# Editing an antibody Fv against a pilus assembly protein

The target was a pilus assembly protein from Gammaproteobacteria.

Target sequence: MKVLFDLNILLDVMQQREAFYAASAAALSKSLNKECEGLVPGRAVTTLHYLLSRYTNKQKADEGIDFLLDHFVVVNAESDVFRNARQLAMKDFEDAVVASIAAKAGCDVIVTRNINDFKQSPVPALLPQEFLERLS

Starting Fv, numbered sequentially along each chain: VH: EVQLVQSGAEVKKPGASVKVSCKASGYPISLDYIHWVRQAPGQGLEWIGYIKFYLGKTTYARKFQGRVTMTADTSTSTVYMELSSLRSEDTAVYYCARGLLLYAHVTRYWGQGTLVTVSS VL: DVQVTQSPSSLSASVGDRVTITCRSSQSLLNSYGPNLLSWYLHKPGKAPQLLIYEASNRASGVPDRFSGSGSGTDFTLTISSLQPEDFATYYCQQYRYTPFTFGQGTKVEIK

Modelled complex:
């Protein structure tokens, strides 16, 4: 199974967001344990570094990026992805780009907490817990 | 709520080995660092080492090199610490403690402790 | 190995007192990109240690405001602004910049 992890799943773990940590950590752990192939969008990498730098420090931001690069496949967007995202019937352009990246990479699912924003996505979106249930 | 549950107290003779378990409940520990710390009677806290659960990679204090082995079992979310060639000065309460991703050496969650008694 | 030395080794205090414990490291604990890699723990007999402060000055979640940490480089301080009955315990600093991650010898805070 090829899985695209949305940025909020990474933030749940790396910022220790108590309400969401356990489910998001479990979902990411499936990729670490090789039970799925885990992908992340390229802009999530730069946004993650910015947020970790701002809310903690550069050392933790660098460590977070190193962890991500060591364990996940980063998928960048070219012009065709953005053009496709503009044609999707999705309200949020950034989420449409995520959906277009997932589609082009051949992902089976997107794991995100923003399920409602992905209703019109060409790739099904699952909550972390729904993803865990699907793999078990 | 994360809980680390350790195996029960042990009594050993000098020269034997002991294997203490530390099981996580509440969520998976694949991202975590598990530290081991001990306290001998009338003494302070002493750091033994850690294991990075997912990779099975270990770092031990030099004092324990060659006598300690830490292992992880992903199927049971359990870490083990084995101390060999036991001496009376190894009598202590042994704790496991958990560091999270990006906070690997900041141990917020601790097991209840395991008393190991080494007597001749 | 990096040595960390606490002062005092013990003290007697009353509820409401301001308590100050120091920790001195044989090497700088300041990380290249910002944080001082020093923690403070509280330990009571029969219980697991409790994290109070990490990165020298950050309170762990659930730790009361009366606990504060300060210092940088080699000299660090834990302050309890108004001692409470539950604060009578042994306190440890720990450095975590260089393995082995050594603890101080402890400071026992006793009721007067």
């Amino acid at each position: 199974m090829k899985v695209l992890f949305d940025l909020n799943i990474l933030l749940d773990v790396m910022q220790q967001r108590e309400a969401f940590y356990a489910a998001s950590a479990a979902a990411l752990s499936k990729s670490l344990n090789k039970e799925c192939e885990g992908l992340v969008p390229g802009r999530a990498v730069t946004t993650l570094h910015y947020l970790l730098s701002r809310y903690t420090n550069k050392q933790k931001a660098d460590e977070g990026i190193d962890f991500l690069l060591d364990h996940f496949v980063v998928v960048n967007a070219e012009s065709d992805v953005f053009r496709n995202a503009r044609q999707l019937a999705m309200k949020d352009f950034e989420d449409a780009v995520v959906a277009s990246i997932a589609a082009k990479a051949g992902c089976d699912v997107i794991v995100t907490r923003n399920i409602n924003d992905f209703k019109q996505s060409p790739v099904p979106a699952l909550l972390p817990q729904e993803f865990l249930e699907r793999l078990s | 709520e994360v809980q680390l549950v350790q195996s029960g107290a042990e009594v050993k003779k000098p020269g034997a080995s002991v294997k203490v378990s530390c099981k996580a409940s509440g969520y998976p520990i694949s991202l975590d660092y598990i530290h081991w710390v001990r306290q001998a009677p009338g003494q302070g806290l002493e750091w033994i080492g850690y294991i990075k659960f997912y990779l099975g990679k270990t770092t031990y204090a030099r004092k324990f090199q060659g006598r300690v082995t830490m292992t992880a079992d992903t199927s049971t979310s359990t870490v083990y610490m084995e101390l060999s060639s036991l001496r009376s000065e190894d009598t202590a309460v042994y704790y496991c403690a958990r560091g999270l991703l990006l906070y690997a050496h900041v141990t917020r969650y601790w097991g209840q402790g395991t008393l190991v008694t080494v007597s001749s | 190995d990096v040595q960390v030395t606490q002062s005092p080794s013990s003290l007697s205090a009353s509820v409401g007192d301001r308590v100050t414990i120091t920790c001195r490291s044989s090497q700088s604990l300041l990380n290249s990109y910002g944080p001082n890699l020093l923690s403070w723990y509280l330990h009571k007999p029969g219980k697991a240690p409790q994290l109070l402060i990490y990165e020298a000055s950050n309170r762990a979640s659930g730790v009361p405001d009366r606990f504060s940490g300060s210092g940088s480089g080699t000299d660090f301080t834990l302050t309890i602004s108004s001692l409470q009955p539950e604060d009578f315990a042994t306190y440890y600093c720990q450095q975590y910049r260089y393995t082995p991650f050594t603890f101080g010898q402890g400071t026992k805070v006793e009721i007067k």

All structures and outcomes here came from prediction rather than measurement, and real binding may differ.

## The heavy-chain loops

The first mutant combined heavy Tyr27→Leu, Tyr54→His and Leu102→His. Tyr27 had rested on target Tyr21 and Ala22, and Tyr54 on target Leu32, Asn33 and His71. Leu102, in CDR-H3, had nestled among target Met14, Leu52, Glu63 and Gly64, with a backbone hydrogen bond to Lys60. The combination was predicted to be very harmful. The antibody could not be placed reliably, so the cause remained unclear.

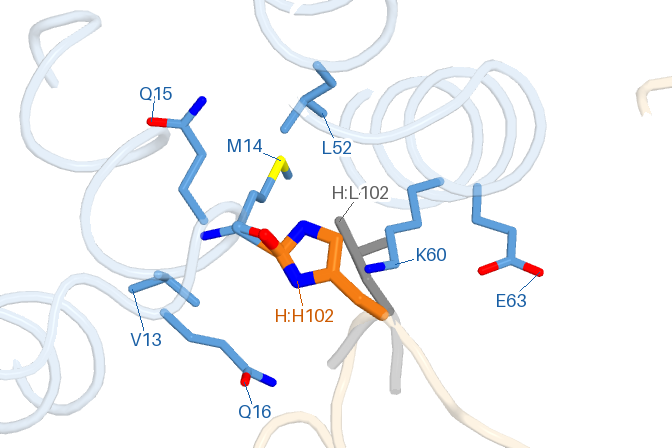
Heavy Leu102→His, with the old side chain gray, the new one orange and target residues, including Met14, Leu52 and Lys60, blue. In every panel, a dashed line is a polar contact in that particular model; the discussion ignores those that don't recur across predictions.

Next came heavy Tyr54→Val, Leu102→Ile and Tyr103→Arg, the last replacing a ring that lay against target Gln16 and Lys60. The calculation strongly disfavored this mutant and gave no dependable pose. Isoleucine's earlier branching may have fitted poorly, or target Lys60 may have repelled the arginine.

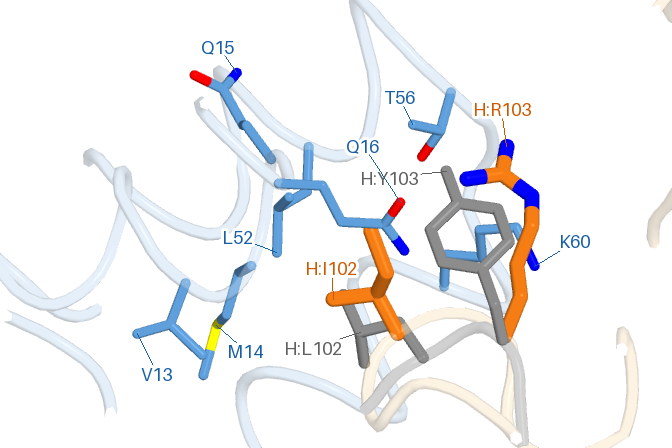
Heavy Leu102→Ile and Tyr103→Arg, overlaid on the earlier pose near target Met14, Gln16 and Lys60.

Heavy Gly26→Ile and Leu102→Trp were joined by light Tyr33→Glu. The glycine had made no lasting contact, while the tyrosine had leaned on target Lys58 and Gln59. These edits were expected to hurt badly. No trustworthy complex emerged, possibly because tryptophan was too large for the leucine's space.

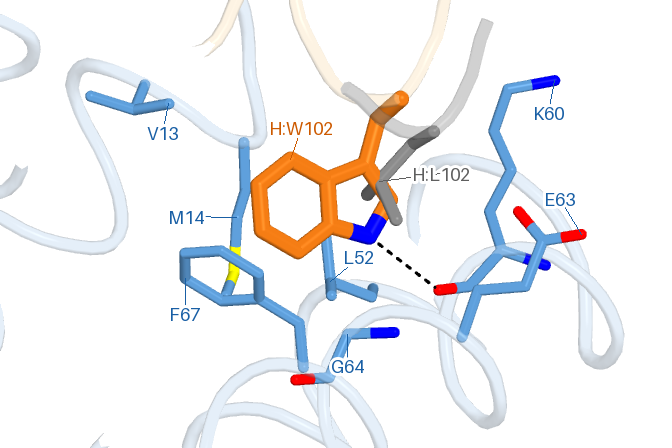
Heavy Leu102→Trp among target Met14, Leu52, Glu63 and Phe67.

Another mutant carried heavy Pro28→Asp, Tyr54→Leu and Leu100→Thr. Pro28 had grazed target Ala26, and Leu100 had touched target Gln16 and Tyr21. The prediction was again very harmful, with a pose too uncertain to implicate any one edit. The starting Fv remained the best design so far.

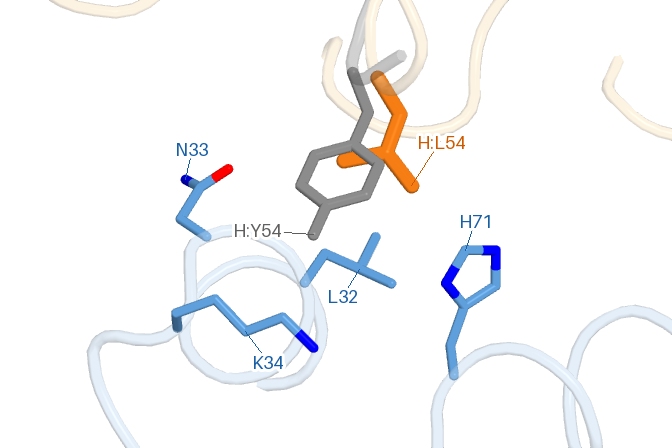
Heavy Tyr54→Leu, overlaid on the earlier pose near target Leu32, Asn33 and His71.

## CDR-L1 beside target Gln59

Light Pro35→Val replaced a residue that only brushed target Asn57 and Gln59. This edit was strongly favored by the calculation and was carried forward. Valine made equally faint contact, but light Tyr33 now packed against target Asp62 and hydrogen-bonded to it. Heavy Leu102 gained packing with target Lys60, while light Asn31 lost its packing with target Gln59. Removing proline's backbone constraint probably let the loop settle better, suggesting that an edit can act through its neighbors.

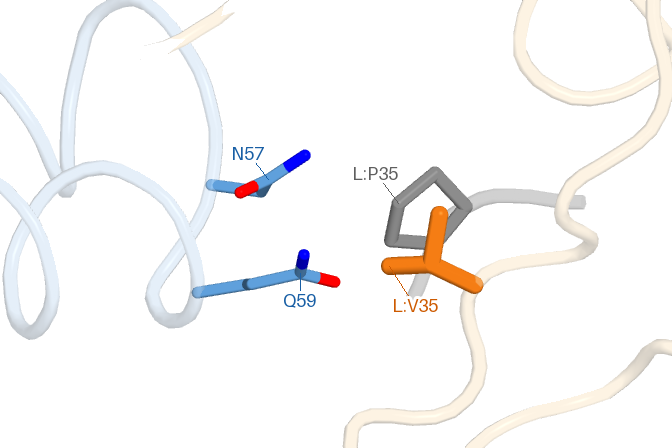
Light Pro35→Val beside target Asn57 and Gln59.

## CDR-H3 and its neighboring loops

Heavy Leu100→Asp changed the side chain lying against target Gln16 and Tyr21. It was expected to hurt greatly. Aspartate scarcely reached Gln16, and heavy Leu31 and Leu101 lost target Ala25 and Val13, respectively, although heavy Ile29 and Leu55 gained contacts. A negative charge, costly to withdraw from water, probably suited this spot poorly.

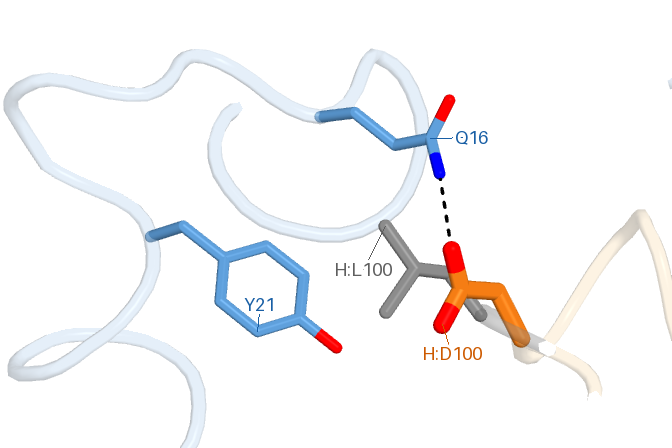
Heavy Leu100→Asp beside target Gln16 and Tyr21.

Heavy Phe53→Ile, Tyr54→Leu and Thr107→Leu followed. Of the old residues, only Tyr54 had steadily touched the target, at Leu32 and His71. The set was predicted to be helpful, and all three edits were kept. Leu54 preserved both contacts, so they apparently needed no aromatic ring. Heavy Pro28 reached target Ala25 and heavy Ser30 hydrogen-bonded to target Asn33, while heavy Leu101 lost target Val13. A small repositioning may explain the gain, but no edit could be credited alone.

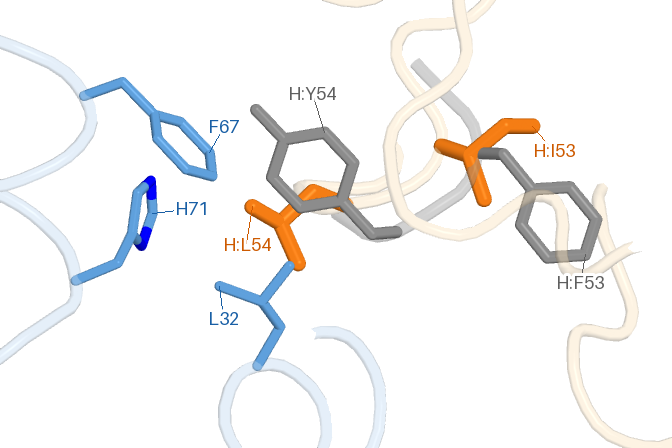
Heavy Tyr54→Leu and Phe53→Ile with target Leu32, Phe67 and His71.

The next mutant brought together heavy Pro28→Gly, Leu55→Asp and Leu100→Ser. Pro28 had sat on target Ala25 and Ala26, Leu100 on target Gln16, and Leu55 had no regular partner. The edits were predicted to be harmless but offered no gain and were dropped. Glycine gave up the proline's contacts, whereas serine hydrogen-bonded to Gln16 and heavy Arg98 to target Tyr21. The new bonds may have offset the lost packing.

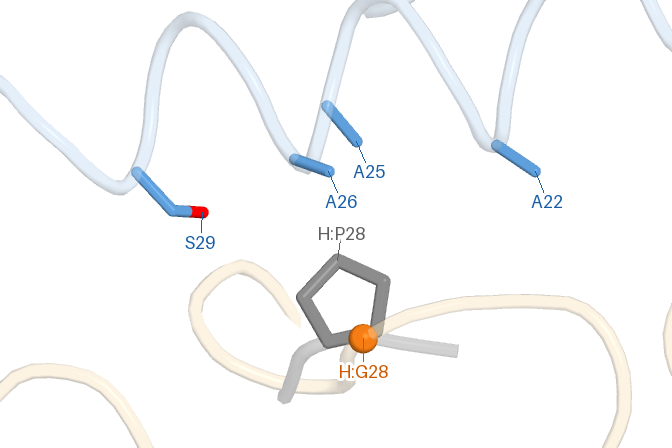
Heavy Pro28→Gly facing target Ala22, Ala25, Ala26 and Ser29.

Heavy Pro28→Asp and Leu100→Gly revisited those contacts, alongside light Arg97→Leu at a position without any. The calculation disfavored this mutant. Asp28 retained only target Ala26, and Gly100 hardly met target Gln16. Those losses perhaps outweighed new contacts between heavy Arg98 and target Tyr21.

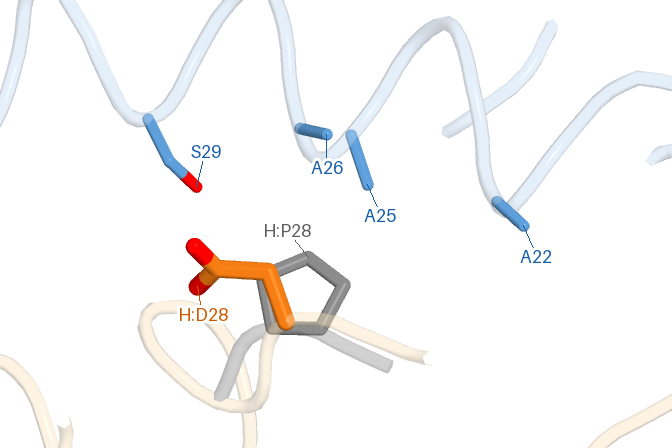
Heavy Pro28→Asp near target Ala25 and Ala26.

Heavy Arg98→Val, tried alone, replaced a side chain that just skimmed target Tyr21. It was expected to hurt. Valine made no steady contact, and nearby packing shifted with both gains and a loss. The contacts did not explain the result, though arginine may have supported the base of CDR-H3.

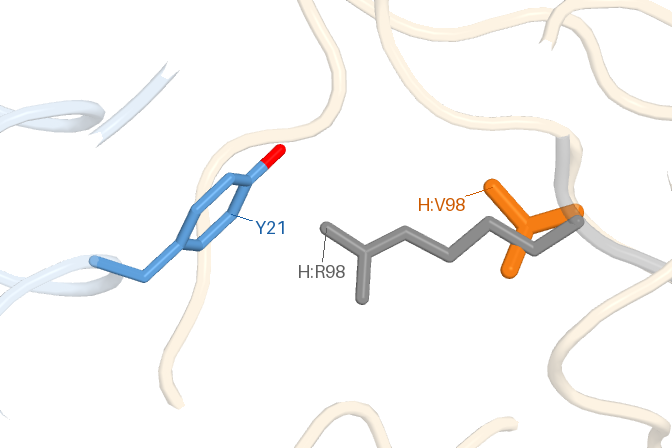
Heavy Arg98→Val with target Tyr21.

## The CDR-H1 and CDR-L1 flanks

Heavy Ser30→Arg, Leu31→Ser and Leu102→Tyr came together. Ser30 had bonded to target Asn33, Leu31 had packed against target Ala25, Leu32 and Phe67, and Leu102 against target Met14, Leu52, Lys60 and Glu63. The mutant was heavily disfavored by the calculation and had no reliable placement. Replacing two well-packed leucines was a plausible cause.

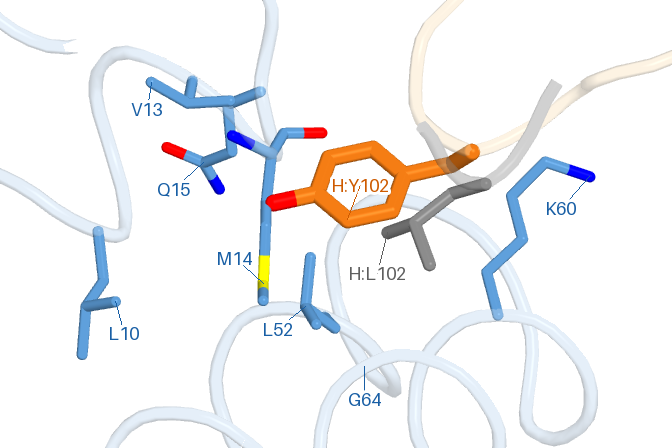
Heavy Leu102→Tyr, overlaid on the earlier pose near target Met14, Leu52 and Lys60.

Heavy Pro28→Phe and Ser30→His were combined with light Tyr33→Thr. The heavy residues had touched target Ala25, Ala26 and Asn33, while the tyrosine had spanned target Lys58, Gln59 and Asp62. These edits were predicted to be very harmful. Phe28 kept only Ala26, His30 lay against target Ser29 and Asn33 without the hydrogen bond, and Thr33 reached only Gln59, bonding to it. Losing the link to Asp62 may have contributed.

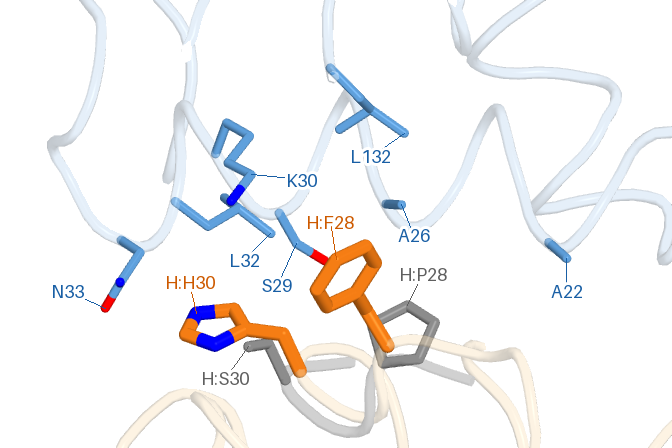
Heavy Pro28→Phe and Ser30→His near target Ala26, Ser29 and Asn33.

Light Tyr33→Arg changed only that tyrosine, with its packing and its hydrogen bond to target Asp62. The calculation disfavored it. Arginine formed a salt bridge with Asp62 but packed only against target Gln59. Pairing charges apparently could not replace the ring's broad contact.

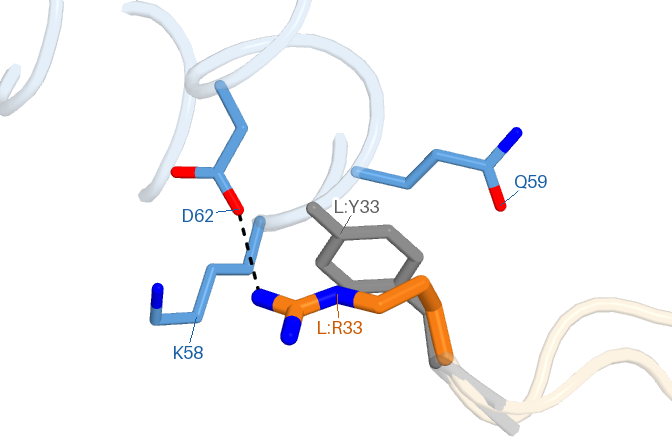
Light Tyr33→Arg beside target Lys58, Gln59 and Asp62.

In the mutant with heavy Ser30→Leu, Ile53→Val and Leu55→Asp, only the serine had held a steady partner, target Asn33. The edits were expected to help, and all entered the best design so far. Leu30 traded the hydrogen bond for packing against target Ser29 and Leu32, while Val53 and Asp55 made no lasting contact. Heavy Leu54 lost target Leu32, heavy Pro28 lost target Ala25, and heavy Leu102 regained target Gly64. Nonpolar coverage of the helix by Leu30 was a likely benefit, although it was not tested alone.

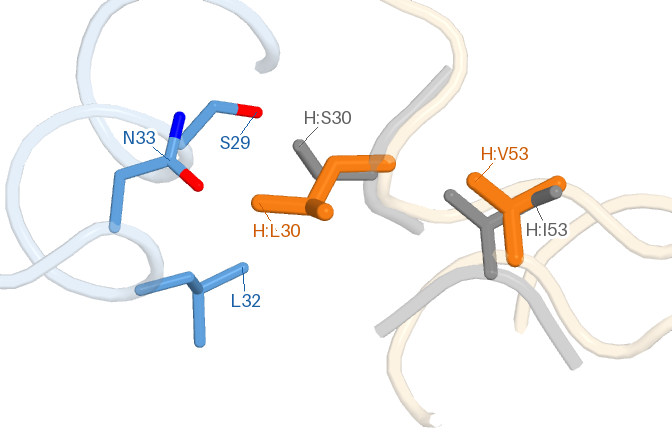
Heavy Ser30→Leu and Ile53→Val with target Ser29, Leu32 and Asn33.

Heavy Leu100→Trp was tried with light Asn31→Tyr and Val35→Leu. Leu100 had touched target Gln16, Asn31 had hydrogen-bonded to target Gln59, and Val35 had grazed target Asn57 and Gln59. This mutant was predicted to be harmful. Trp100 still met Gln16 and Leu35 packed against Asn57 and Gln59, but Tyr31 touched Gln59 without a hydrogen bond. Extra bulk may have been a poor exchange for that bond on a polar surface.

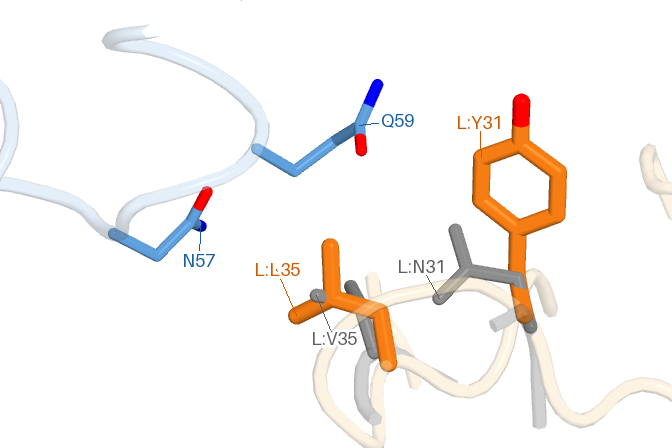
Light Val35→Leu and Asn31→Tyr beside target Asn57 and Gln59.

## The whole interface

The best design overall carried light Pro35→Val and heavy Ser30→Leu, Phe53→Val, Tyr54→Leu, Leu55→Asp and Thr107→Leu. The calculation strongly favored it over the start and predicted its interface with confidence.

Final Fv: VH: EVQLVQSGAEVKKPGASVKVSCKASGYPILLDYIHWVRQAPGQGLEWIGYIKVLDGKTTYARKFQGRVTMTADTSTSTVYMELSSLRSEDTAVYYCARGLLLYAHVLRYWGQGTLVTVSS VL: DVQVTQSPSSLSASVGDRVTITCRSSQSLLNSYGVNLLSWYLHKPGKAPQLLIYEASNRASGVPDRFSGSGSGTDFTLTISSLQPEDFATYYCQQYRYTPFTFGQGTKVEIK

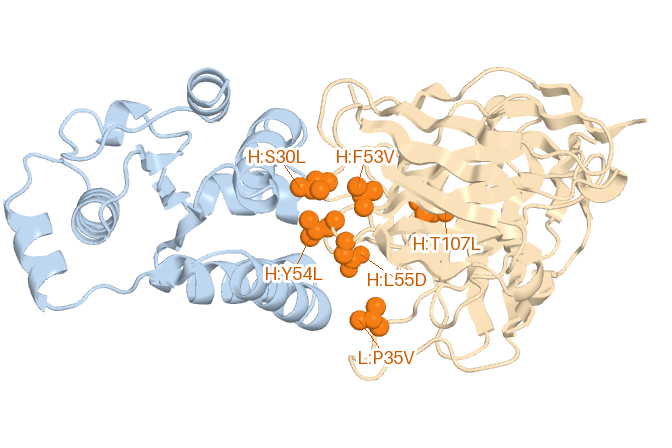
The final complex, with the target pale blue, the binder pale orange and side chains differing from the start as orange spheres.

The predictions favored leucines against the target's helices: heavy Leu30 and Leu31 around target Leu32, heavy Leu101 on target Met14 and Phe67, and heavy Leu102 between target Met14, Leu52 and the helix bearing Lys60. Heavy Tyr27, Pro28, Leu54, Leu100 and Tyr103 added surrounding packing. On the polar side, they favored light Asn31 bonding to target Gln59, an aromatic light Tyr33 reaching target Asp62, and an acidic light Glu55 pairing with target Lys60, with valine preferred to proline at light position 35.

Single edits argued against aspartate at heavy 100, valine at heavy 98 and arginine at light 33. Every mutant that replaced heavy Leu102 was strongly disfavored, always with other edits present, so the predictions cautiously supported leaving it in place.